# Antibody Fv replacements against a DUF1311 domain-containing protein from Parasedimentitalea marina

Target: MQADSIDDRRQCIGMSANACMEASPEGFTTIGMMQCIDSEREYWDGQLNQTYKLLKDAYKPQDAELDKMESSAPRMGPALRDMQRSWIAYRDATCDFEQSQWGGGSGGGPAVLSCLLRLTAFQSIFLLQTWSGE

Starting Fv, with heavy chain (HC) and light chain (LC) each numbered sequentially: VH: QVQLVQSGAELKKPGASVKLSCKASGYTSTYSSISWVKQATGQGLEWIGEIWPYNGITYYNEKFKGRATLTADKSTSTAYMELRSLRSEDSAVYFCARADISSLSEIWGTGTTVTVSS VL: DIQMTQSPSSLSASVGDRVTITCKASDHVDIYFAWYQQKPGQAPRLLISGASYLETGVPSRFSGSGTGKDYTLTISSLQPEDFATYYCQQGYKSPKTFGGGTKVEIK

The two are predicted to dock like this:
């Protein structure tokens, strides 16, 4: 059930950007492609940030209980934060690498935004899967 | 409506340096590059280079490599071009330009005149 | 570098004339082709991007066509405000390059 929902979400990545680009002739100019791709990237970024907040808020009382018990168990809030910081660094390095393939041509703009869209969507889906428990 | 506001005219001696600024008057995406274009009096347009504010990556026309440096400050929405070892042939109007992807337009500054005289 | 060869370098025309300007790229530039208009003392103005997409606010008498290496800007009925210099530009590969310009003058 959740696995089917997650696979469906992965299949939706890029769909609104493609529909936007196909809606008019300017959708395939450099500026038009960037507008369409950035709009979907912003959607996934919003979803990611919302789910991250839900996880952070859920882990705070659980970690506080571990503190109260003086448990040596790893704290979930710090682990979430460290993972997300590492993901941001990975995303940026990966998209810089993909941009470099364009050698300074105008195709670099859509390429960077496509890379950011894809990686942000994947991370958003990952955190949503974590939030839902499966 | 986003506008690109460029710094004022410069009068320089040969061998000096100049640093020109280009500030956006509103929100612009860091994912669009900022280009710099030279136009000497009565001449055509010549691309100097571009900077991507997102990651700071720059590309230069080889003609200007080693003398031009492009930088950007995302927090102030301002791009800079520094040109070193000025010569008389560097006398020109210098424009900045950038895409505004929210309005589907390309925005140009009004240009900065640089005069290099002995 | 991709060279942009623009023809003619200048032309004289009357209001109402059909004007055609050509630009040949030394290599294929695909959709990364644009036309600019520049009036004295002003910044260039983007007229056409993606070879044929008319930018917002540009009058419908302007049109662009072409593929590969050969591109054309057409003004179907020249107006007084169209006397300017026109530049083609490729953005496919760095360094981005402009044509030498075409000055359109009153006959």
């Amino acid at each position: 059930m959740q696995a089917d929902s997650i696979d469906d979400r992965r299949q939706c990545i890029g769909m609104s950007a493609n529909a936007c680009m196909e809606a008019s002739p300017e959708g395939f100019t450099t500026i038009g492609m960037m507008q369409c791709i950035d709009s979907e990237r912003e959607y996934w970024d919003g979803q990611l940030n919302q789910t991250y907040k839900l996880l952070k808020d859920a882990y705070k009382p659980q970690d506080a209980e571990l503190d109260k018990m003086e448990s040596s168990a790893p704290r979930m809030g710090p682990a979430l934060r460290d993972m997300q910081r590492s993901w941001i660094a990975y995303r940026d390095a990966t998209c810089d690498f993909e941009q470099s393939q364009w050698g300074g041509g105008s195709g670099g703009g859509p390429a960077v935004l496509s890379c950011l869209l894809r990686l942000t969507a994947f991370q958003s889906i990952f955190l949503l899967q974590t939030w839902s428990g499966e | 409506q986003v506008q690109l506001v460029q710094s004022g005219a410069e009068l320089k001696k040969p061998g000096a340096s100049v640093k020109l600024s280009c500030k956006a008057s509103g929100y612009t995406s860091t994912y669009s590059s900022i280009s710099w274009v030279k136009q000497a009096t009565g001449q055509g347009l010549e691309w100097i280079g571009e900077i991507w504010p997102y990651n700071g990556i720059t590309y230069y026309n080889e003609k200007f490599k080693g003398r031009a440096t492009l930088t950007a400050d995302k927090s102030t929405s301002t791009a800079y071009m520094e040109l070193r070892s000025l010569r008389s042939e560097d006398s020109a109007v210098y424009f900045c330009a950038r895409a505004d992807i929210s309005s589907l337009s390309e925005i140009w500054g009004t240009g900065t005149t640089v005069t290099v005289s002995s | 570098d991709i060279q942009m060869t623009q023809s003619p370098s200048s032309l004289s025309a009357s209001v109402g004339d059909r004007v055609t300007i050509t630009c040949k790229a030394s290599d294929h530039v695909d959709i990364y082709f644009a036309w600019y208009q520049q009036k004295p003392g002003q910044a260039p103005r983007l007229l056409i991007s993606g070879a044929s997409y008319l930018e917002t606010g540009v009058p419908s008498r302007f049109s662009g066509s072409g593929t590969g290496k050969d591109y054309t800007l057409t003004i179907s009925s020249l107006q007084p405000e169209d006397f300017a210099t026109y530049y083609c530009q490729q953005g496919y590969k760095s360094p981005k390059t402009f044509g030498g310009g075409t000055k359109v003058e009153i006959k």

All structures and binding effects here are computed rather than measured.

## HC Tyr54Phe/Leu104Val

This mutant alters HC Tyr54, which rests on target Val112 and Leu116, and HC Leu104, which lies against target Ile31 and Gln35. It underperforms the starting design in silico by a wide margin. No reliable bound arrangement emerges, so neither replacement can be assessed structurally.

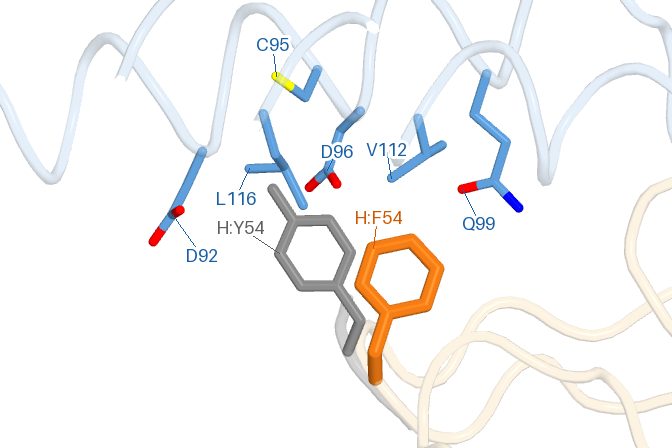
HC Tyr54Phe near target Asp96, Val112 and Leu116, with the old side chain gray, the new one orange and target residues blue. Each close-up shows one of several predicted models, with close polar atoms joined by dashes; the text counts only contacts that most of the models share.

## HC Tyr31Gln/Leu104Ser and LC Ser49Thr

HC Tyr31 covers target Leu113 and Leu116, HC Leu104 meets target Ile31 and Gln35, and LC Ser49 grazes target Thr29. Replacing all three reduces predicted binding. LC Thr49 sits more closely on Thr29, but HC Gln31 keeps only Leu113 and HC Ser104 hardly reaches the target. Lost hydrophobic coverage is a plausible cause.

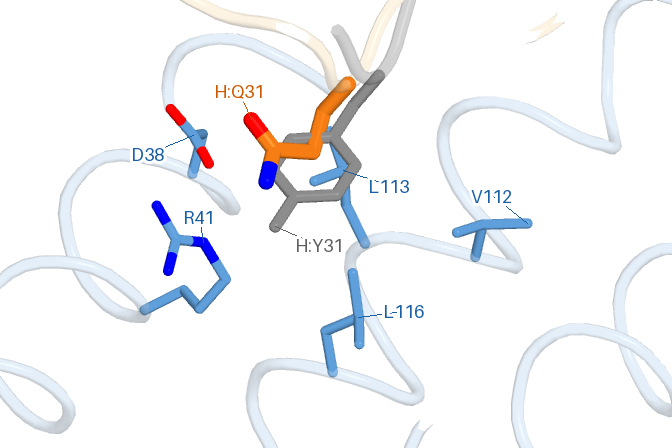
HC Tyr31Gln beside target Val112, Leu113 and Leu116.

## LC Ile31Leu/Lys96Glu

LC Ile31 brushes target Phe28 and Met33, while LC Lys96 hydrogen-bonds to target Ser106. Their replacement is computed to be strongly unfavorable, and the complex cannot be modelled with confidence. Reversing a charge at the interface is the likelier culprit, though it is not tested alone.

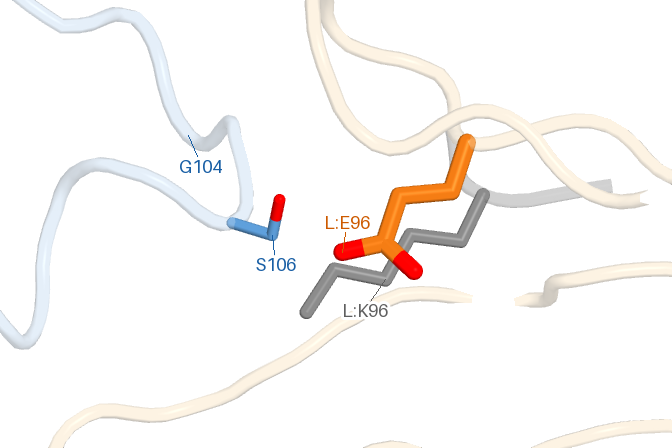
LC Lys96Glu with target Gly104 and Ser106.

## HC Tyr54Phe/Ile57Arg/Ser102Lys

HC Tyr54 lies on target Val112 and Leu116, HC Ile57 just reaches target Gln99, and the HC Ser102 backbone hydrogen-bonds to target Gln35. The triple mutant is predicted to improve binding and becomes the best design so far. HC Phe54 and HC Lys102 preserve the old contacts, and HC Arg57 adds a salt bridge to target Asp96. Charge complementarity may explain the gain, but the three contributions cannot be separated.

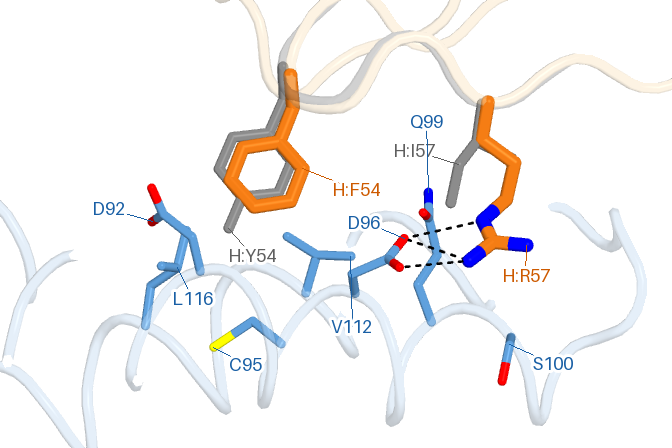
HC Tyr54Phe/Ile57Arg near target Asp96, Gln99, Val112 and Leu116.

## HC Leu104Val

Valine alone replaces HC Leu104, which now touches target Glu26, Ile31 and Gln35. The modelled interaction gets much weaker, and no dependable pose is found. Valine is poorly tolerated in this background, which suggests it also contributes to the first mutant's result.

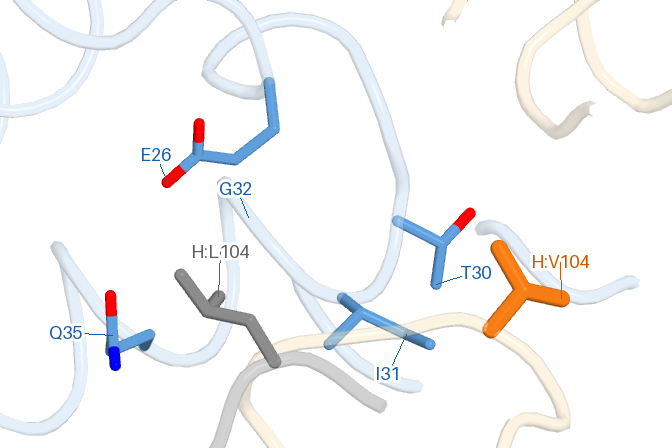
HC Leu104Val overlaid on the earlier design's pose, with target Glu26, Ile31 and Gln35.

## HC Leu104Tyr

The same leucine, set against target Glu26, Ile31 and Gln35, becomes tyrosine. This mutant underperforms the best design so far in silico. The ring trades Ile31 for target Gly32, and the backbones of HC Ile101 and HC Lys102 lose their hydrogen bonds to Gln35. The added bulk may displace CDR-H3.

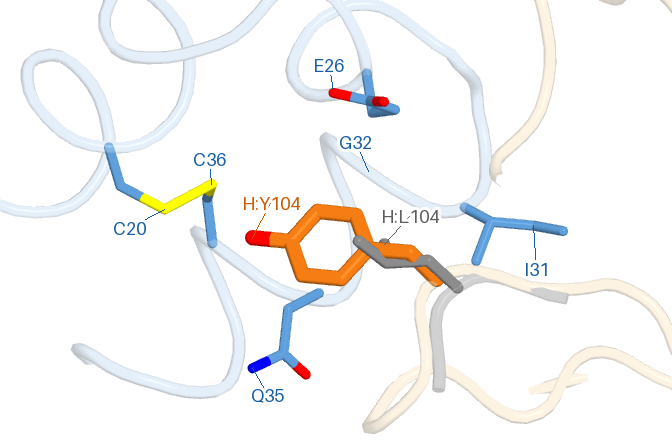
HC Leu104Tyr among target Glu26, Ile31, Gly32 and Gln35.

## LC Gly91Gln

LC Gly91, which hydrogen-bonds to target Ser106 through its backbone, gains a glutamine side chain. Predicted binding is improved, and the replacement is carried forward. The bond between the two backbones persists, a second bond to Ser106 disappears, and LC Lys96 settles against target Gly105. Glutamine makes no new contact itself, so it may act by shaping CDR-L3.

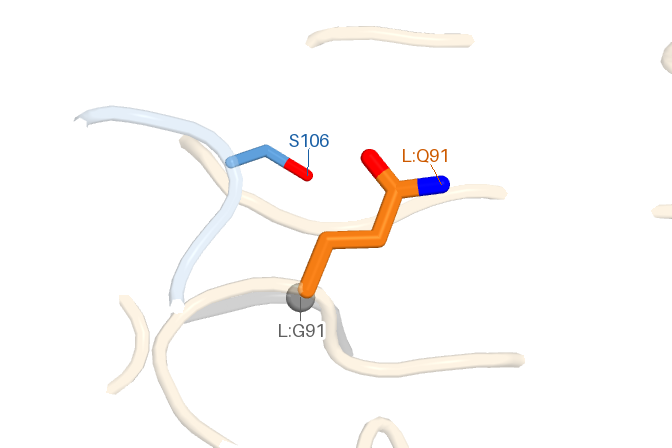
LC Gly91Gln next to target Ser106.

## HC Phe54Tyr/Ile101Ala/Leu104Ser

HC Phe54 contacts target Val112 and Leu116. HC Ile101 spans target Ile31, Met34, Gln35 and Asp38, and HC Leu104 shares Ile31 and Gln35. The combination is computed to be unfavorable. HC Tyr54 gains a hydrogen bond to target Asp92, but HC Ala101 and HC Ser104 only skim the surface. The lost CDR-H3 packing probably outweighs that bond.

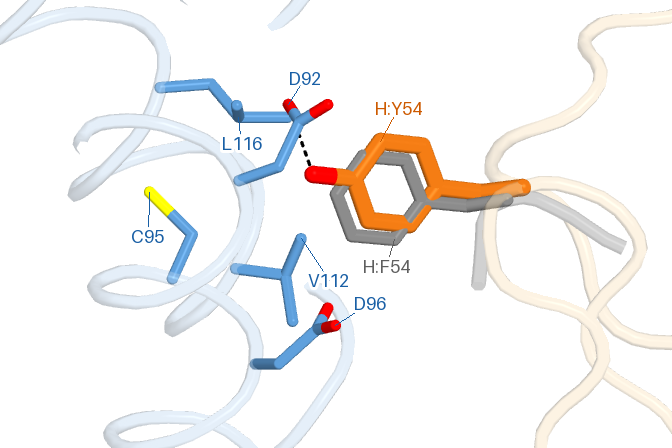
HC Phe54Tyr with target Asp92, Val112 and Leu116.

## HC Ser32His and LC Tyr92Ile

HC Ser32 has slight contact with target Met34, as LC Tyr92 does with target Trp102 and Gly105. With both replaced, predicted binding is essentially unchanged, and neither replacement is kept. The new side chains are just as peripheral, which likely explains the tolerance.

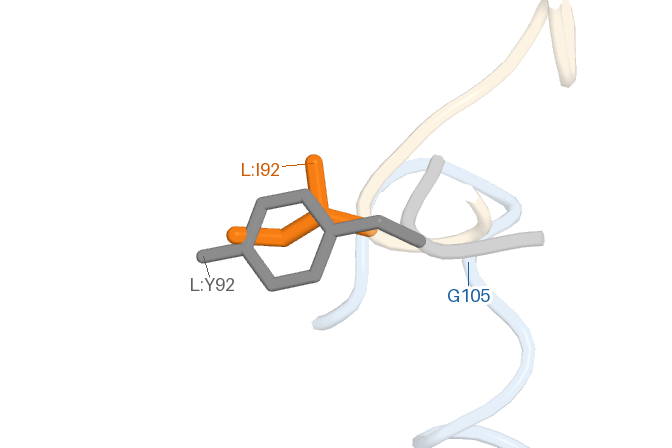
LC Tyr92Ile near target Gly105.

## HC Leu104Val and LC Thr56Gly

Valine again replaces HC Leu104, which rests on target Ile31 and Gln35, while glycine replaces LC Thr56, which has no consistent target contact. This mutant outperforms the best design so far in silico and takes its place.

HC Val104 touches target Glu26, Ile31 and Gln35, LC Gly56 stays clear of the target, and HC Ile101 loses several contacts. These changes do not explain the gain. Given valine's earlier results, its effect seems to depend on context, perhaps on LC Gln91 or LC Gly56.

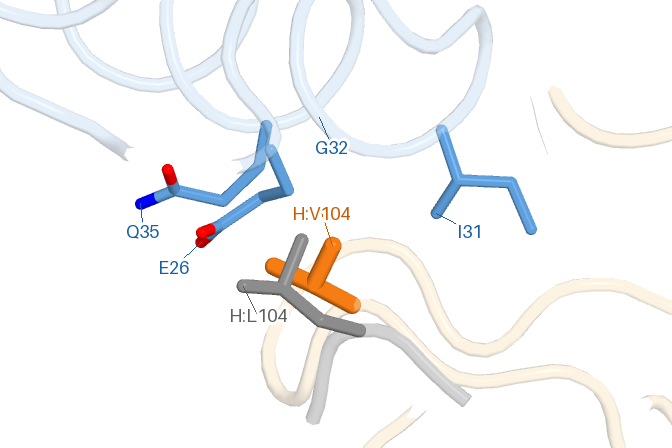
HC Leu104Val beside target Glu26, Ile31, Gly32 and Gln35.

## LC Glu55Leu

Leucine replaces LC Glu55, which makes no lasting contact with the target. The modelled interaction is about as strong as before, so glutamate stays. LC Leu55 reaches target Thr29, and LC Ser49 bonds to the backbone of target Thr30, but LC Tyr53 leaves target Pro25 and Glu26. Gains and losses appear to cancel.

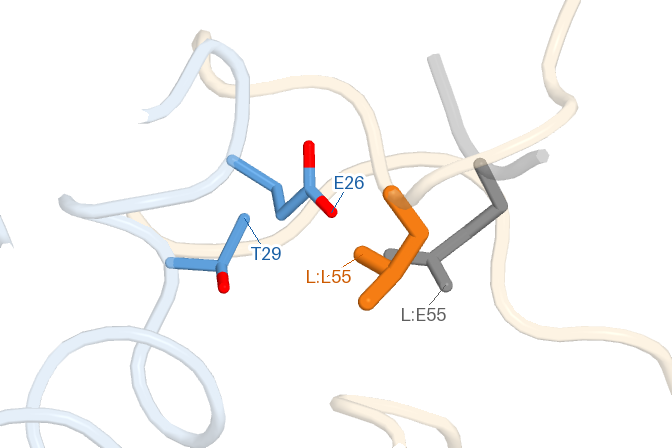
LC Glu55Leu with target Glu26 and Thr29.

## LC Ile31His/Glu55Leu

The replacement of noncontacting LC Glu55 returns, alongside one at LC Ile31, which grazes target Phe28. The pair is computed to be neutral and is not kept. LC Leu55 again meets target Thr29, while LC His31 has no stable partner. LC Lys96 also loses its hydrogen bond to target Ser106, apparently at little net cost.

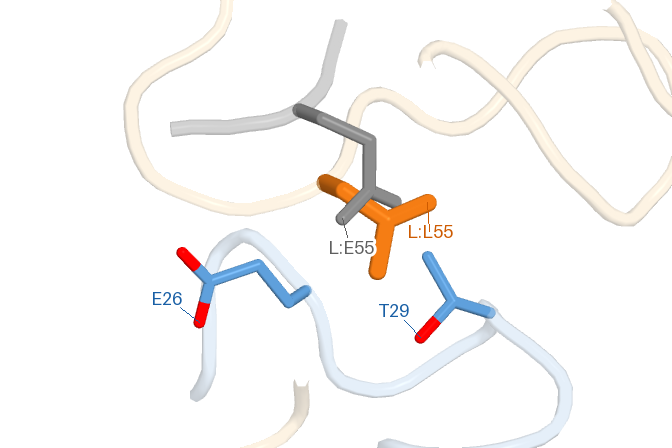
LC Glu55Leu near target Glu26 and Thr29.

## LC Gln91Gly/Lys96His

LC Gln91 bonds backbone to backbone with target Ser106, and LC Lys96 both bonds to Ser106 and lies on target Gly105. Replacing them is predicted to impair binding severely. LC Gly91 keeps the backbone bond, while LC His96 switches to the backbone of target Gly104. Undoing the favorable glutamine probably costs something, and the shorter, mostly neutral histidine may be a poor substitute for lysine.

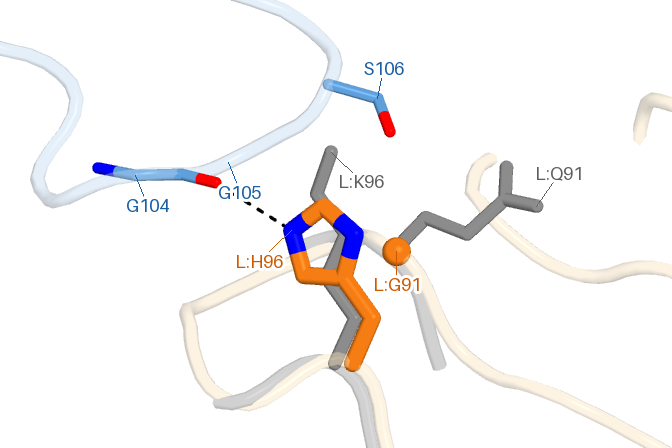
LC Gln91Gly/Lys96His with target Gly104, Gly105 and Ser106.

## HC Phe54Glu/Arg57His and LC Tyr92Gln

HC Phe54 now sits on target Gln99 and Val112. HC Arg57 hydrogen-bonds to Gln99 and the backbone of target Asp96 and touches target Ser100, while LC Tyr92 skims target Trp102, Gly105 and Ser106. Predicted binding is reduced in this mutant.

HC Glu54 loses steady contact, HC His57 keeps only the Gln99 hydrogen bond while resting on Asp96, and LC Gln92 remains marginal. A carboxylate likely suits neither hydrophobic Val112 nor acidic Asp96.

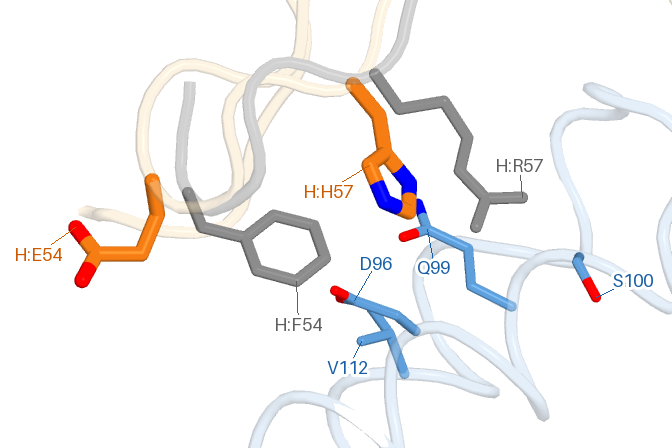
HC Phe54Glu/Arg57His around target Asp96, Gln99, Ser100 and Val112.

## HC Tyr31Gly/Glu50Asn and LC Ser94Glu

HC Tyr31 covers target Leu113 and Leu116, HC Glu50 brushes target Gly104, and LC Ser94 lies on Gly104 while bonding backbone to backbone with target Gly103. The modelled interaction gets weaker when all three change. HC Asn50 and LC Glu94 both bond to the Gly104 backbone, but HC Gly31 leaves the leucines largely uncovered and HC Arg57 loses its hydrogen bonds. The new polar contacts seem insufficient to compensate.

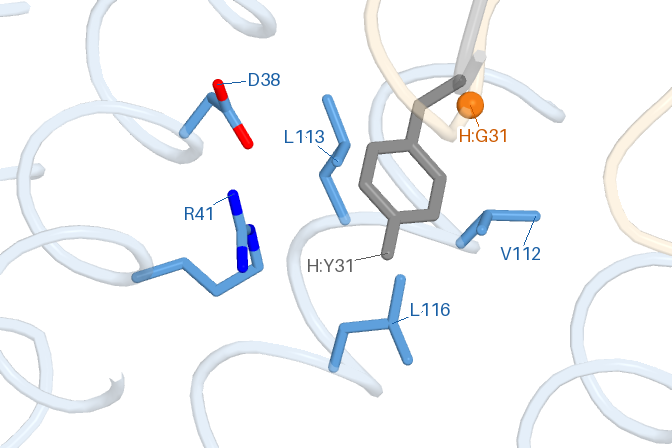
HC Tyr31Gly facing target Val112, Leu113 and Leu116.

## HC Arg57Gln/Tyr59Asn/Val104Asn

HC Arg57 engages target Asp96, Gln99 and Ser100, HC Tyr59 lies over target Gly104, and HC Val104 meets target Glu26, Ile31 and Gln35. This mutant underperforms in silico. HC Gln57 and HC Asn59 scarcely reach the target, while HC Asn104 keeps Ile31 and bonds to the backbone of target Gly32. Reduced coverage across the three sites is the probable reason.

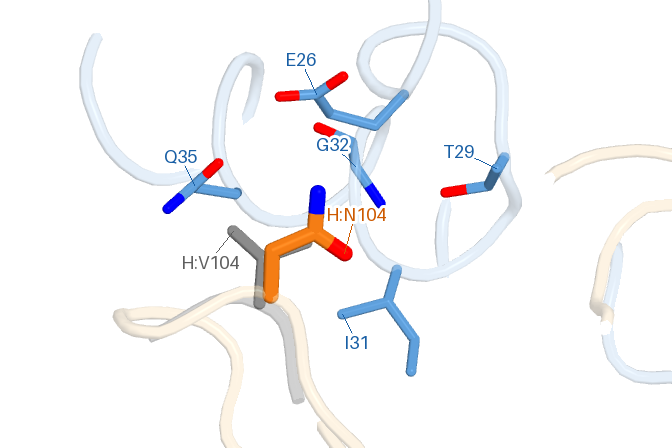
HC Val104Asn with target Glu26, Ile31, Gly32 and Gln35.

## LC Glu55Leu/Tyr92Phe

LC Glu55 has no regular target partner, and LC Tyr92 lightly touches target Trp102, Gly105 and Ser106. Replacing both leaves predicted binding about the same, and neither is carried forward. LC Phe92 stays peripheral. LC Leu55 again gains target Thr29 as LC Tyr53 loses target Pro25 and Glu26, suggesting the same even trade.

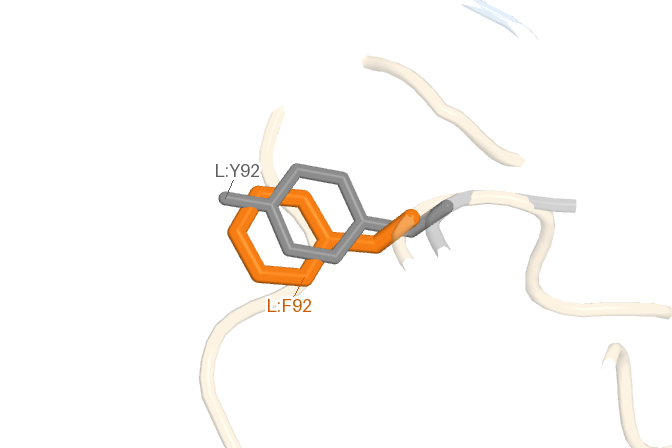
LC Tyr92Phe, with no target residue close enough to be drawn.

## The overall best design

The overall best carries HC Tyr54Phe/Ile57Arg/Ser102Lys/Leu104Val and LC Thr56Gly/Gly91Gln. It far outperforms the starting design in silico, and its interface is modelled with confidence.

Final sequence: VH: QVQLVQSGAELKKPGASVKLSCKASGYTSTYSSISWVKQATGQGLEWIGEIWPFNGRTYYNEKFKGRATLTADKSTSTAYMELRSLRSEDSAVYFCARADIKSVSEIWGTGTTVTVSS VL: DIQMTQSPSSLSASVGDRVTITCKASDHVDIYFAWYQQKPGQAPRLLISGASYLEGGVPSRFSGSGTGKDYTLTISSLQPEDFATYYCQQQYKSPKTFGGGTKVEIK

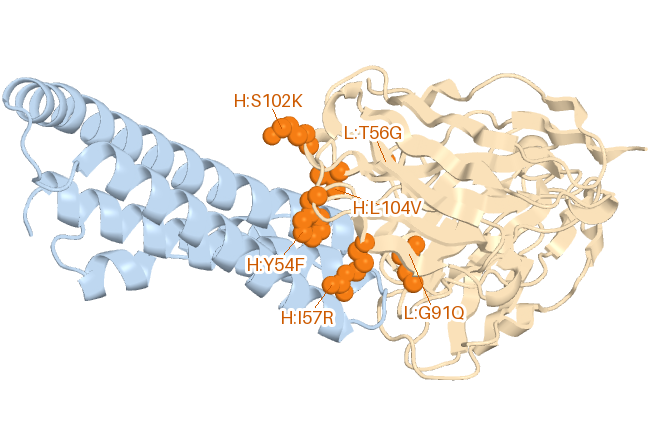
The whole final complex, with the target pale blue, the binder pale orange and side chains that differ from the start as orange spheres.

## What this target wants from a binder

The predictions favor aromatic rings over the target's hydrophobic helical patch, with HC Tyr31 on Leu113 and Leu116 and HC Phe54 on Val112. Near target acids they favor long basic side chains: HC Arg57 joins HC Asn55 in hydrogen-bonding to Asp96 and Gln99, and HC Lys102 forms a salt bridge with Glu42 in the final model. Most of these preferences are inferred from combined replacements.

Target Ile31, Met34 and Gln35 are best matched by aliphatic side chains at HC positions 101 and 104, with the choice of leucine or valine at 104 depending on the background. Along the glycine-rich target stretch from Gly103 to Gly107, the models favor LC Gln91, the one gain shown in isolation, and retain LC Lys96, LC Ser94, LC Tyr32 and HC Tyr59. LC Tyr53 covers the target loop from Pro25 to Thr29.

The predictions argue against shrinking HC Tyr31 or HC Ile101, putting an acid at HC position 54, using tyrosine or a small polar residue at HC position 104, and replacing LC Lys96 with glutamate or histidine. LC positions 55 and 92 appear tolerant but offer no computed gain.